Swaps in a minibinder against a bacterial PilZ domain-containing protein

The target was a bacterial PilZ domain-containing protein, possibly a single domain of it. The site was a mostly helical surface mixing hydrophobic and polar side chains.

Target sequence: MQEQFFSVTHATPVNVIPMPDDFSLPTLEALEAELPEPFRIASAITSIDLVTSRLIRNQNEPMHDLVEIINQQSRKIDMIMGYVLSVQDRPEHRFQTLRFSAGQLTYLHPRQGHGEPPLLHQIVRLKIFLREEASAIYCYAEVKRLEPGEHGTQVGLDYARIREDDRELLVRASLHVQSKQLKLRAQDRQR

Starting binder, 65 residues: SEEYEKRKKEIYSNLEEAAETVIKDFFEKYGEGEGSEELKNYIRAKFKYWADVLVYLVKLTLENQ

Co-folded model of the target and the binder:
């Protein structure tokens, strides 16, 4: 691994759609053009979050309170949209991650209910649903690892085509998960 | 479709009006000051985002008919 992205053990919904053997990876420009509208919207929210950070720093109580109320409603809307997007693919393509980073993702392909796992080196389309970030990622990955086991096959994926904004979301998501896990470990030590 | 375009136009218009109402009511109560333009832009952007979501949901509903 030439670049190091820290990985987190975390379950989040992921849809994995195997591509045909003759599938050609799009360029980044073609990926942007094929992006379904809701995944484009997810990128725009990062800009809004930056504005929110500046408003909080102003220490204006009524403005801060209004921003918080609007953000709370916006997060509810994001969760609803994430659910709607996740159920648009066939149930056989819906999984949960075991761990992810900004470079790799591993999911469990269960023994039953989802057909056969993808093949080594096969290209898959990914839709990753980051519930706590209220964001969704659309990208392509390659199957790099297959590890059969008691509960099914662990399928390791390396991202093969991903927008830089979406990679930044994955960095942020993994840091958020790590922060929560460290916080829980600190609480456990206090006991 | 013609129904989609009509509903899309109504959604954006309604949410834009709602955003301007929130802006008007807030600043009538608290006045303008530092951060006012940033807050107005934030409110407009969030209501536009909500409209984008609603328009997409309408599209899905019509495509499933």
């Amino acid at each position: 691994m030439q670049e190091q992205f820290f990985s987190v053990t975390h379950a989040t919904p992921v849809n994995v759609i195997p591509m045909p053997d003759d599938f050609s990876l799009p360029t980044l420009e073609a990926l942007e053009a094929e992006l379904p509208e809701p995944f484009r919207i997810a990128s725009a929210i990062t800009s809004i979050d930056l504005v929110t950070s500046r408003l909080i720093r102003n220490q204006n109580e009524p403005m801060h309170d209004l921003v918080e109320i609007i953000n709370q409603q916006s997060r509810k809307i994001d969760m609803i949209m994430g659910y709607v997007l996740s159920v648009q693919d066939r149930p056989e393509h819906r999984f949960q991650t075991l761990r992810f980073s900004a470079g790799q993702l591993t999911y469990l392909h269960p023994r039953q209910g989802h057909g056969e796992p993808p093949l080594l080196h096969q290209i898959v389309r990914l839709k990753i649903f980051l519930r706590e970030e209220a964001s969704a990622i659309y990208c392509y990955a390659e199957v790099k690892r297959l590890e059969p086991g008691e509960h099914g096959t662990q399928v390791g994926l390396d991202y093969a085509r991903i927008r830089e904004d979406d990679r930044e979301l994955l960095v942020r998501a993994s840091l958020h998960v790590q922060s929560k896990q460290l916080k829980l470990r600190a609480q456990d030590r206090q006991r | 479709s013609e129904e989609y375009e009509k509903r899309k136009k109504e959604i954006y218009s309604n949410l834009e009006e709602a955003a301007e109402t929130v802006i008007k009511d807030f600043f009538e109560k608290y006045g303008e000051g530092e951060g006012s333009e940033e807050l107005k832009n934030y409110i407009r952007a969030k209501f536009k985002y909500w409209a984008d979501v609603l328009v997409y949901l309408v599209k899905l509903t019509l495509e499933n008919q």

The binder laid its second helix along the target, from around L55 and M63 to V84 and Q88, while its first helix met target P62, M63 and L66. Every structure and outcome here was computed, and nothing was measured.

The first trial, S36R/L39Q, was classed as sharply reducing predicted affinity. Binder L39 had rested against target L55, M63 and L66, while S36 only grazed M63. The variant could not be placed reliably, but a polar glutamine probably suited that greasy patch poorly.

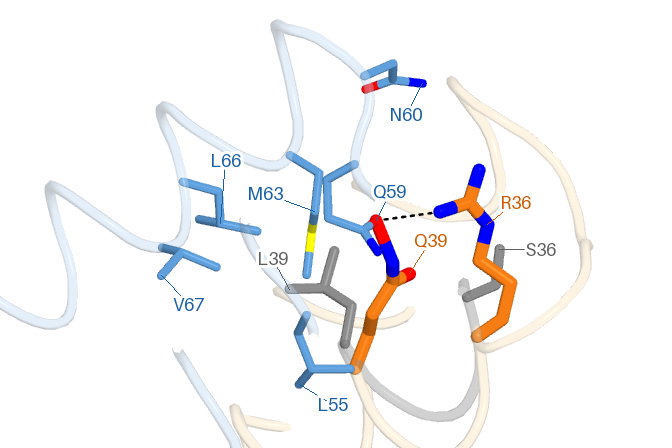
L39Q and S36R near target L55, M63 and L66, with old side chains gray, new ones orange and target residues blue. Only one of the repeated predictions is pictured each time, with dashes for its possible hydrogen bonds; the text follows the consensus of the predictions, so the two can differ.

Next came F26V/V53Y/L60Q, predicted to bind far more loosely than the running best, still the starting design. Binder F26 had covered target P62, M63 and L66, V53 had met I77 and M81, and L60 had met Q88. No dependable complex emerged, leaving the cause unclear.

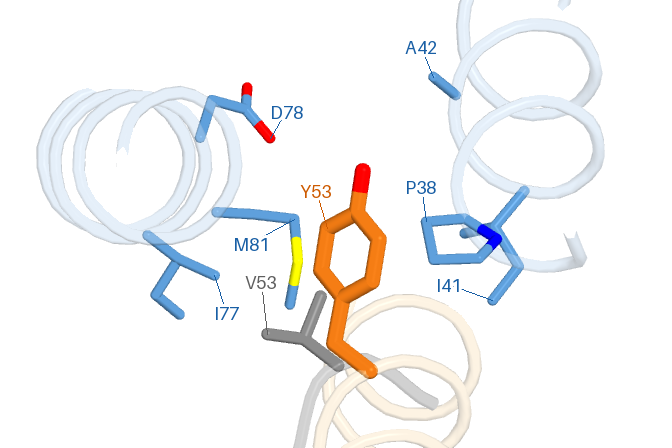
V53Y near target I41, I77 and M81.

Y42W/I43V/W50F was a probable improvement in predicted binding. Binder Y42 had hydrogen-bonded to target N71 and the V67 backbone. Tryptophan bonded instead to T52 and the I48 backbone, spreading its larger ring against I48, V51, V67 and I70. Binder V43 settled against target I70, and F50 kept the old tryptophan's neighbors, I70, Q73, S74 and I77. A better fit at 42 was plausible but not isolated. All three swaps were carried forward.

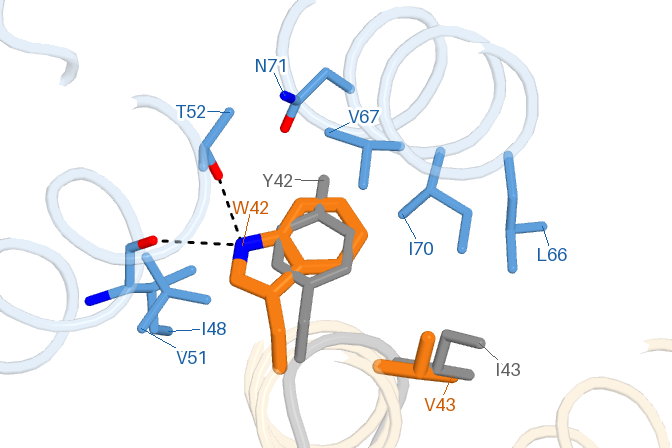
Y42W and I43V near target I48, T52, V67 and I70.

Bearing S36V/L39M/V53Y, the binder was predicted to bind less strongly. Its M39 left target M63 and L66 for T52, I56 and Q59, while Y53 added P38 and I41 to valine's contacts. Binder V36 hardly engaged. The added contacts brought no net benefit, perhaps because leucine's patch was vacated.

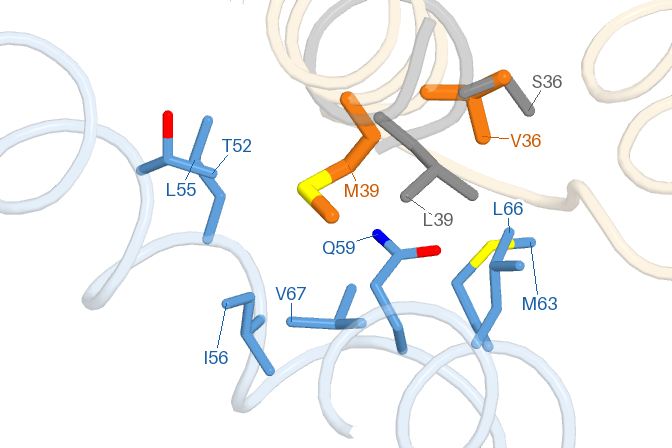
L39M and S36V near target T52, I56, Q59 and M63.

With E34D/T61V in place, the binder appeared in the model to outbind the running best, and both swaps stayed. Its loop residue 34 went from brushing target M63 to brushing Q59 as well, and position 61 had no lasting contact before or after. The contacts did not explain the gain.

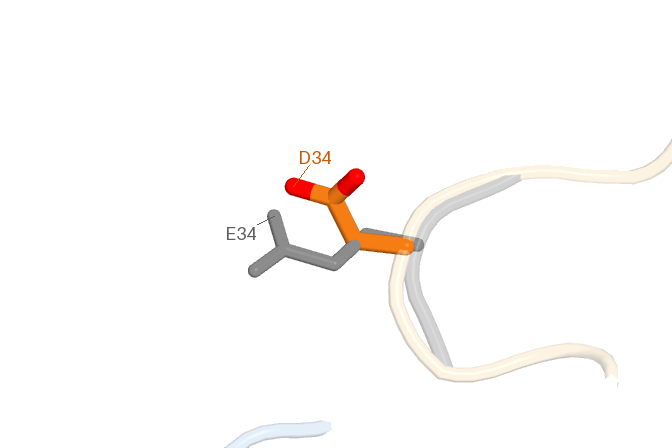
E34D, with no target residue close enough to draw.

Incorporating V22I/F26V boosted predicted affinity, and this became the running best. On the first helix, binder I22 kept the contact with target L66, while V26 held M63 but released P62 and L66. Binder L39 gained target Q59, and F47 gained I70. Trading bulk between the two positions may have let the helices settle differently. F26V, present in an earlier loss, was evidently tolerable in this company.

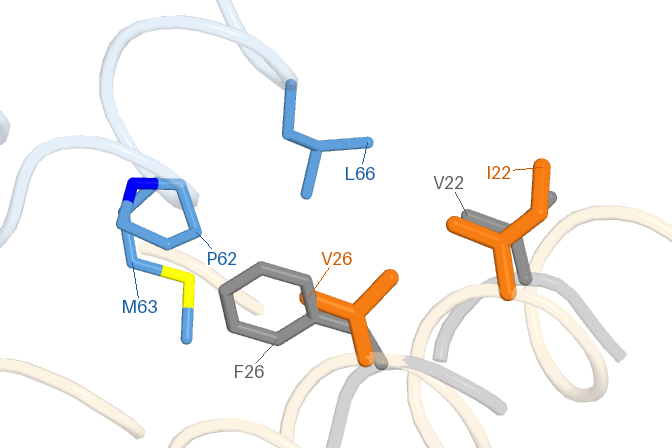
F26V and V22I near target P62, M63 and L66.

L39I/L57E was classed as strongly affinity-reducing in the prediction. Binder I39 kept target Q59 but lost M63. E57 gave up leucine's contact with target V84 and only skimmed I80, a hydrophobic area with little to offer a carboxylate. The salt bridge from binder E38 to target R54 also disappeared.

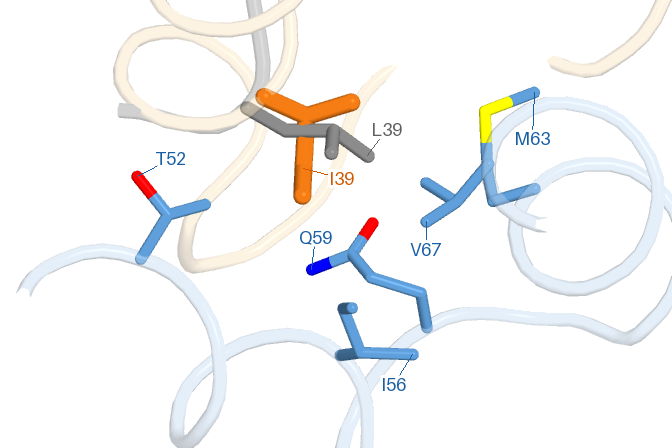
L39I near target Q59, M63 and V67.

The variant under evaluation next, W42I/F50Y, was a much looser predicted binder than the running best, and its position on the target was uncertain. Isoleucine could supply neither binder W42's broad ring nor its hydrogen bond to target T52, a likely cost. The hydroxyl added at binder 50, beside target I70 and I77, could not be judged separately.

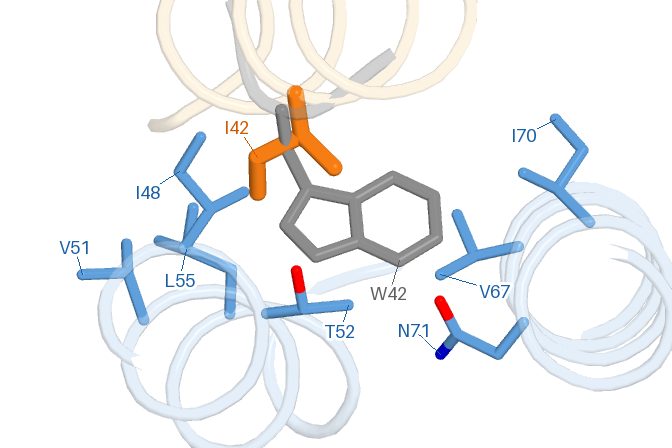
W42I near target I48, T52, V67 and I70.

S36N/D52E was a probable wash for predicted binding and was not kept. Binder 36 still just reached target Q59, and E52 lay against I41 as aspartate had. Both positions seemed tolerant of similar polar side chains, although binder K59 lost its salt bridge to target E37.

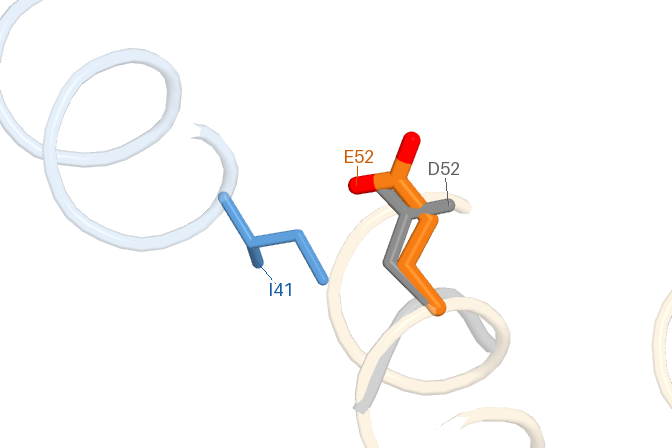
D52E beside target I41.

Carrying V53D/Y56F, the binder was expected to bind far less strongly. Its D53 still lay against target I77 and M81, but now put a negative charge near D78, probably causing repulsion. Binder F56 kept target P38 and M81 and added L85, but lacked the hydroxyl that had bonded to Q88.

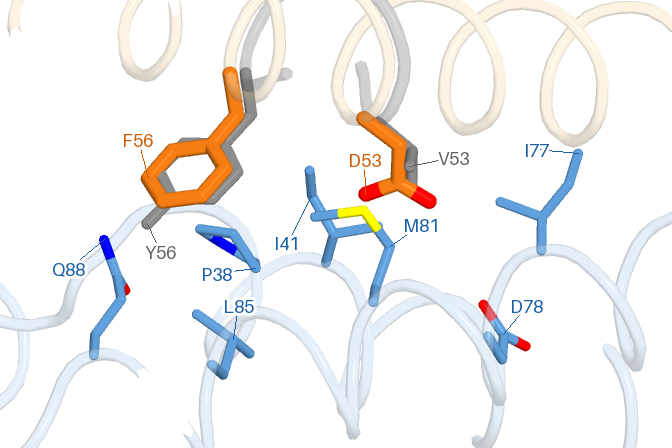
Y56F and V53D near target D78, M81 and Q88.

With E38Q/L57A, the modelled binder fell well short of the running best. Its neutral Q38 stayed against target L55 but lost the salt bridge to R54, and A57 no longer reached V84. Binder W42 also shifted its hydrogen bond from target T52 to D49. Either the lost charge or the lost bulk could have mattered.

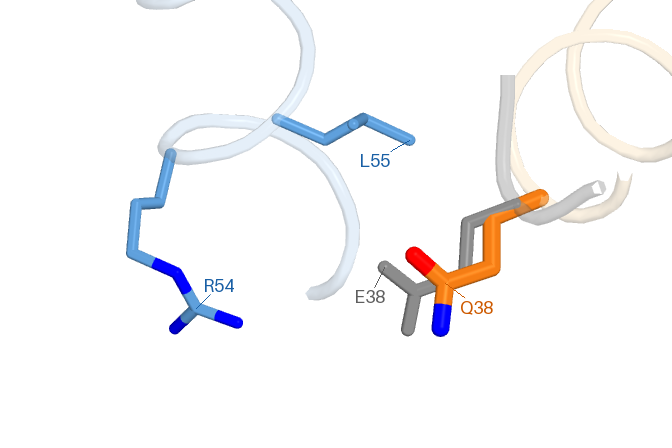
E38Q beside target R54 and L55.

Introducing Y56F/L57K greatly reduced predicted affinity, and the model gave no trustworthy arrangement. The swaps removed the binder hydroxyl that bonded to target Q88 and put a charge where leucine had met V84. As with glutamate and alanine, position 57 seemed to miss a sizable hydrophobic side chain, though it was never changed alone.

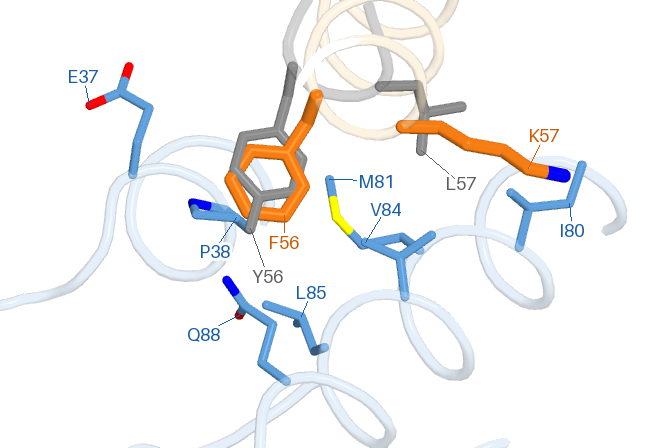
Y56F and L57K near target P38, M81, V84 and Q88.

N41E/F50W/L60I was classed as lowering predicted affinity. Binder 41 stayed clear of the target, and 60 remained at the fringe of V84 and Q88. Binder W50 kept phenylalanine's contacts and hydrogen-bonded to target S74, but binder K46 lost its own bond to that serine. The larger ring may have displaced the lysine.

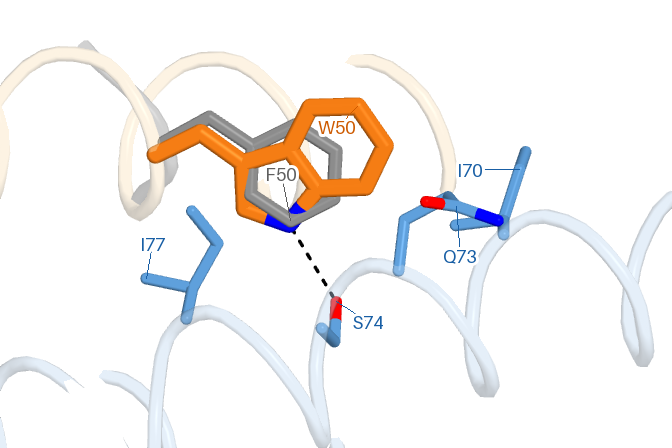
F50W near target I70, Q73, S74 and I77.

E38D/V43W/F50H gave a far looser predicted binder than the running best. The shorter binder D38 kept its charge yet lost target R54, suggesting that reach mattered too. Binder H50 bonded to target S74 and held I77 but shed I70 and Q73. The bulky W43 added target L66, while binder F47 lost I70.

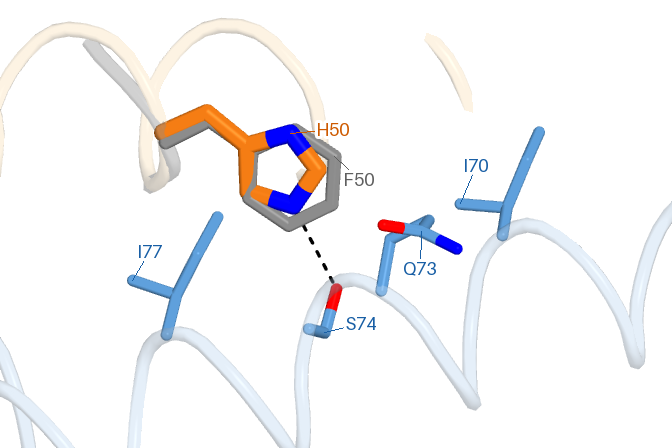
F50H near target I70, Q73, S74 and I77.

F27Y/W42F/A45K was a probable large impairment of predicted binding. Binder Y27 still met target M63, and K45 still met I48, though it brought a charge to that hydrophobic neighbor. Binder F42 lost target I48, L55 and the hydrogen bond to T52, consistent with a ring too small for the site and lacking a donor.

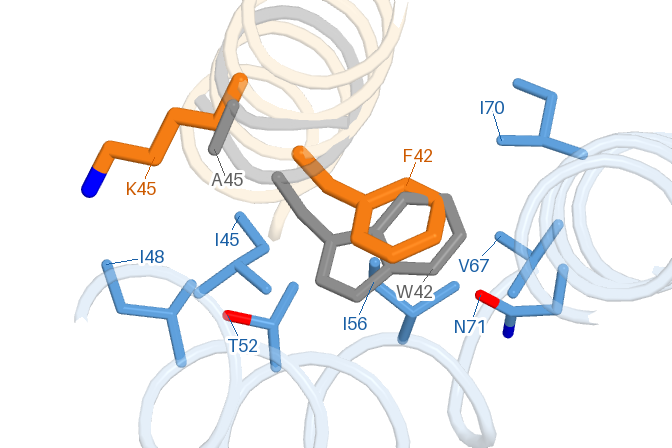
W42F and A45K near target I48, T52 and V67.

Bearing D34E/W42F/V43I, the binder was predicted to hold the target much less strongly. Its E34 kept the backbone hydrogen bond to target Q59 that D34 made in the running best, while I43 loosened against I70. Binder F42 lost the same contacts as before, again pointing to tryptophan's importance without isolating it.

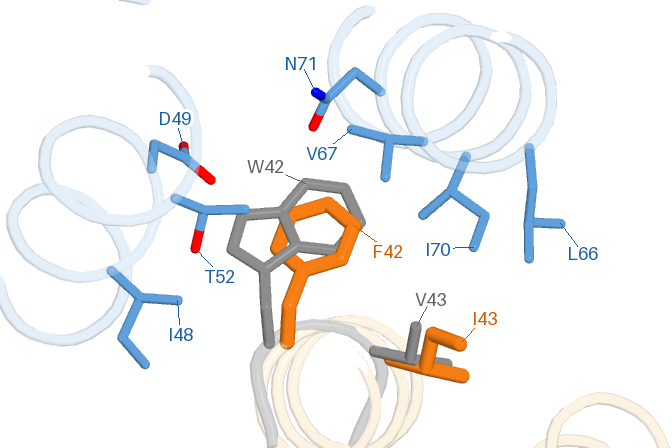
W42F and V43I near target I48, T52, L66 and I70.

The overall best design carried V22I/F26V/E34D/Y42W/I43V/W50F/T61V and was predicted to bind far better than the start, with a confidently modelled interface.

Final sequence: SEEYEKRKKEIYSNLEEAAETIIKDVFEKYGEGDGSEELKNWVRAKFKYFADVLVYLVKLVLENQ

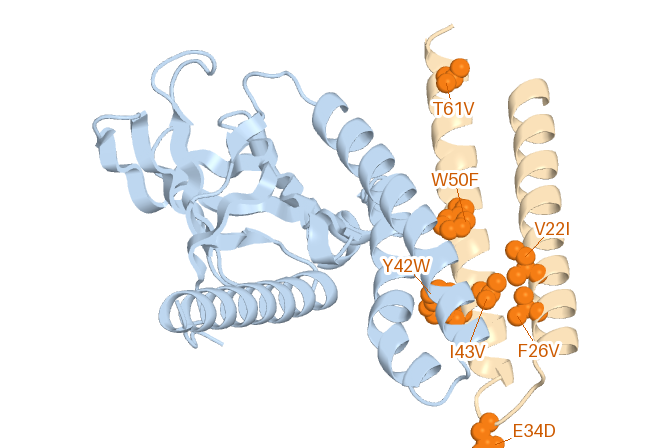
The final complex, with the target pale blue, the binder pale orange and side chains that differ from the start as orange spheres.

For this target, the predictions favored a hydrophobic helical face with well-placed polar partners, though every swap was judged alongside others. At its center they favored binder W42, spanning target I48 to N71 and bonding to T52, with V43 against I70 and F50 between I70 and I77. Binder L39, V53 and L57 supplied aliphatic cover for target M63, I77/M81 and V84, respectively, and I22 and V26 met L66 and M63.

The favored polar partners were binder E38, charged and long enough for target R54, and Y56, with its hydroxyl for Q88. Binder K46, bonding to target D49, N71 and S74, and Y49, bonding to D78, were never varied. The predictions argued against phenylalanine or isoleucine at binder 42, a larger or more polar ring at 50, an acid at 53 beside target D78, and a charged or tiny residue at 57. Extra contacts alone did not signal better predicted binding.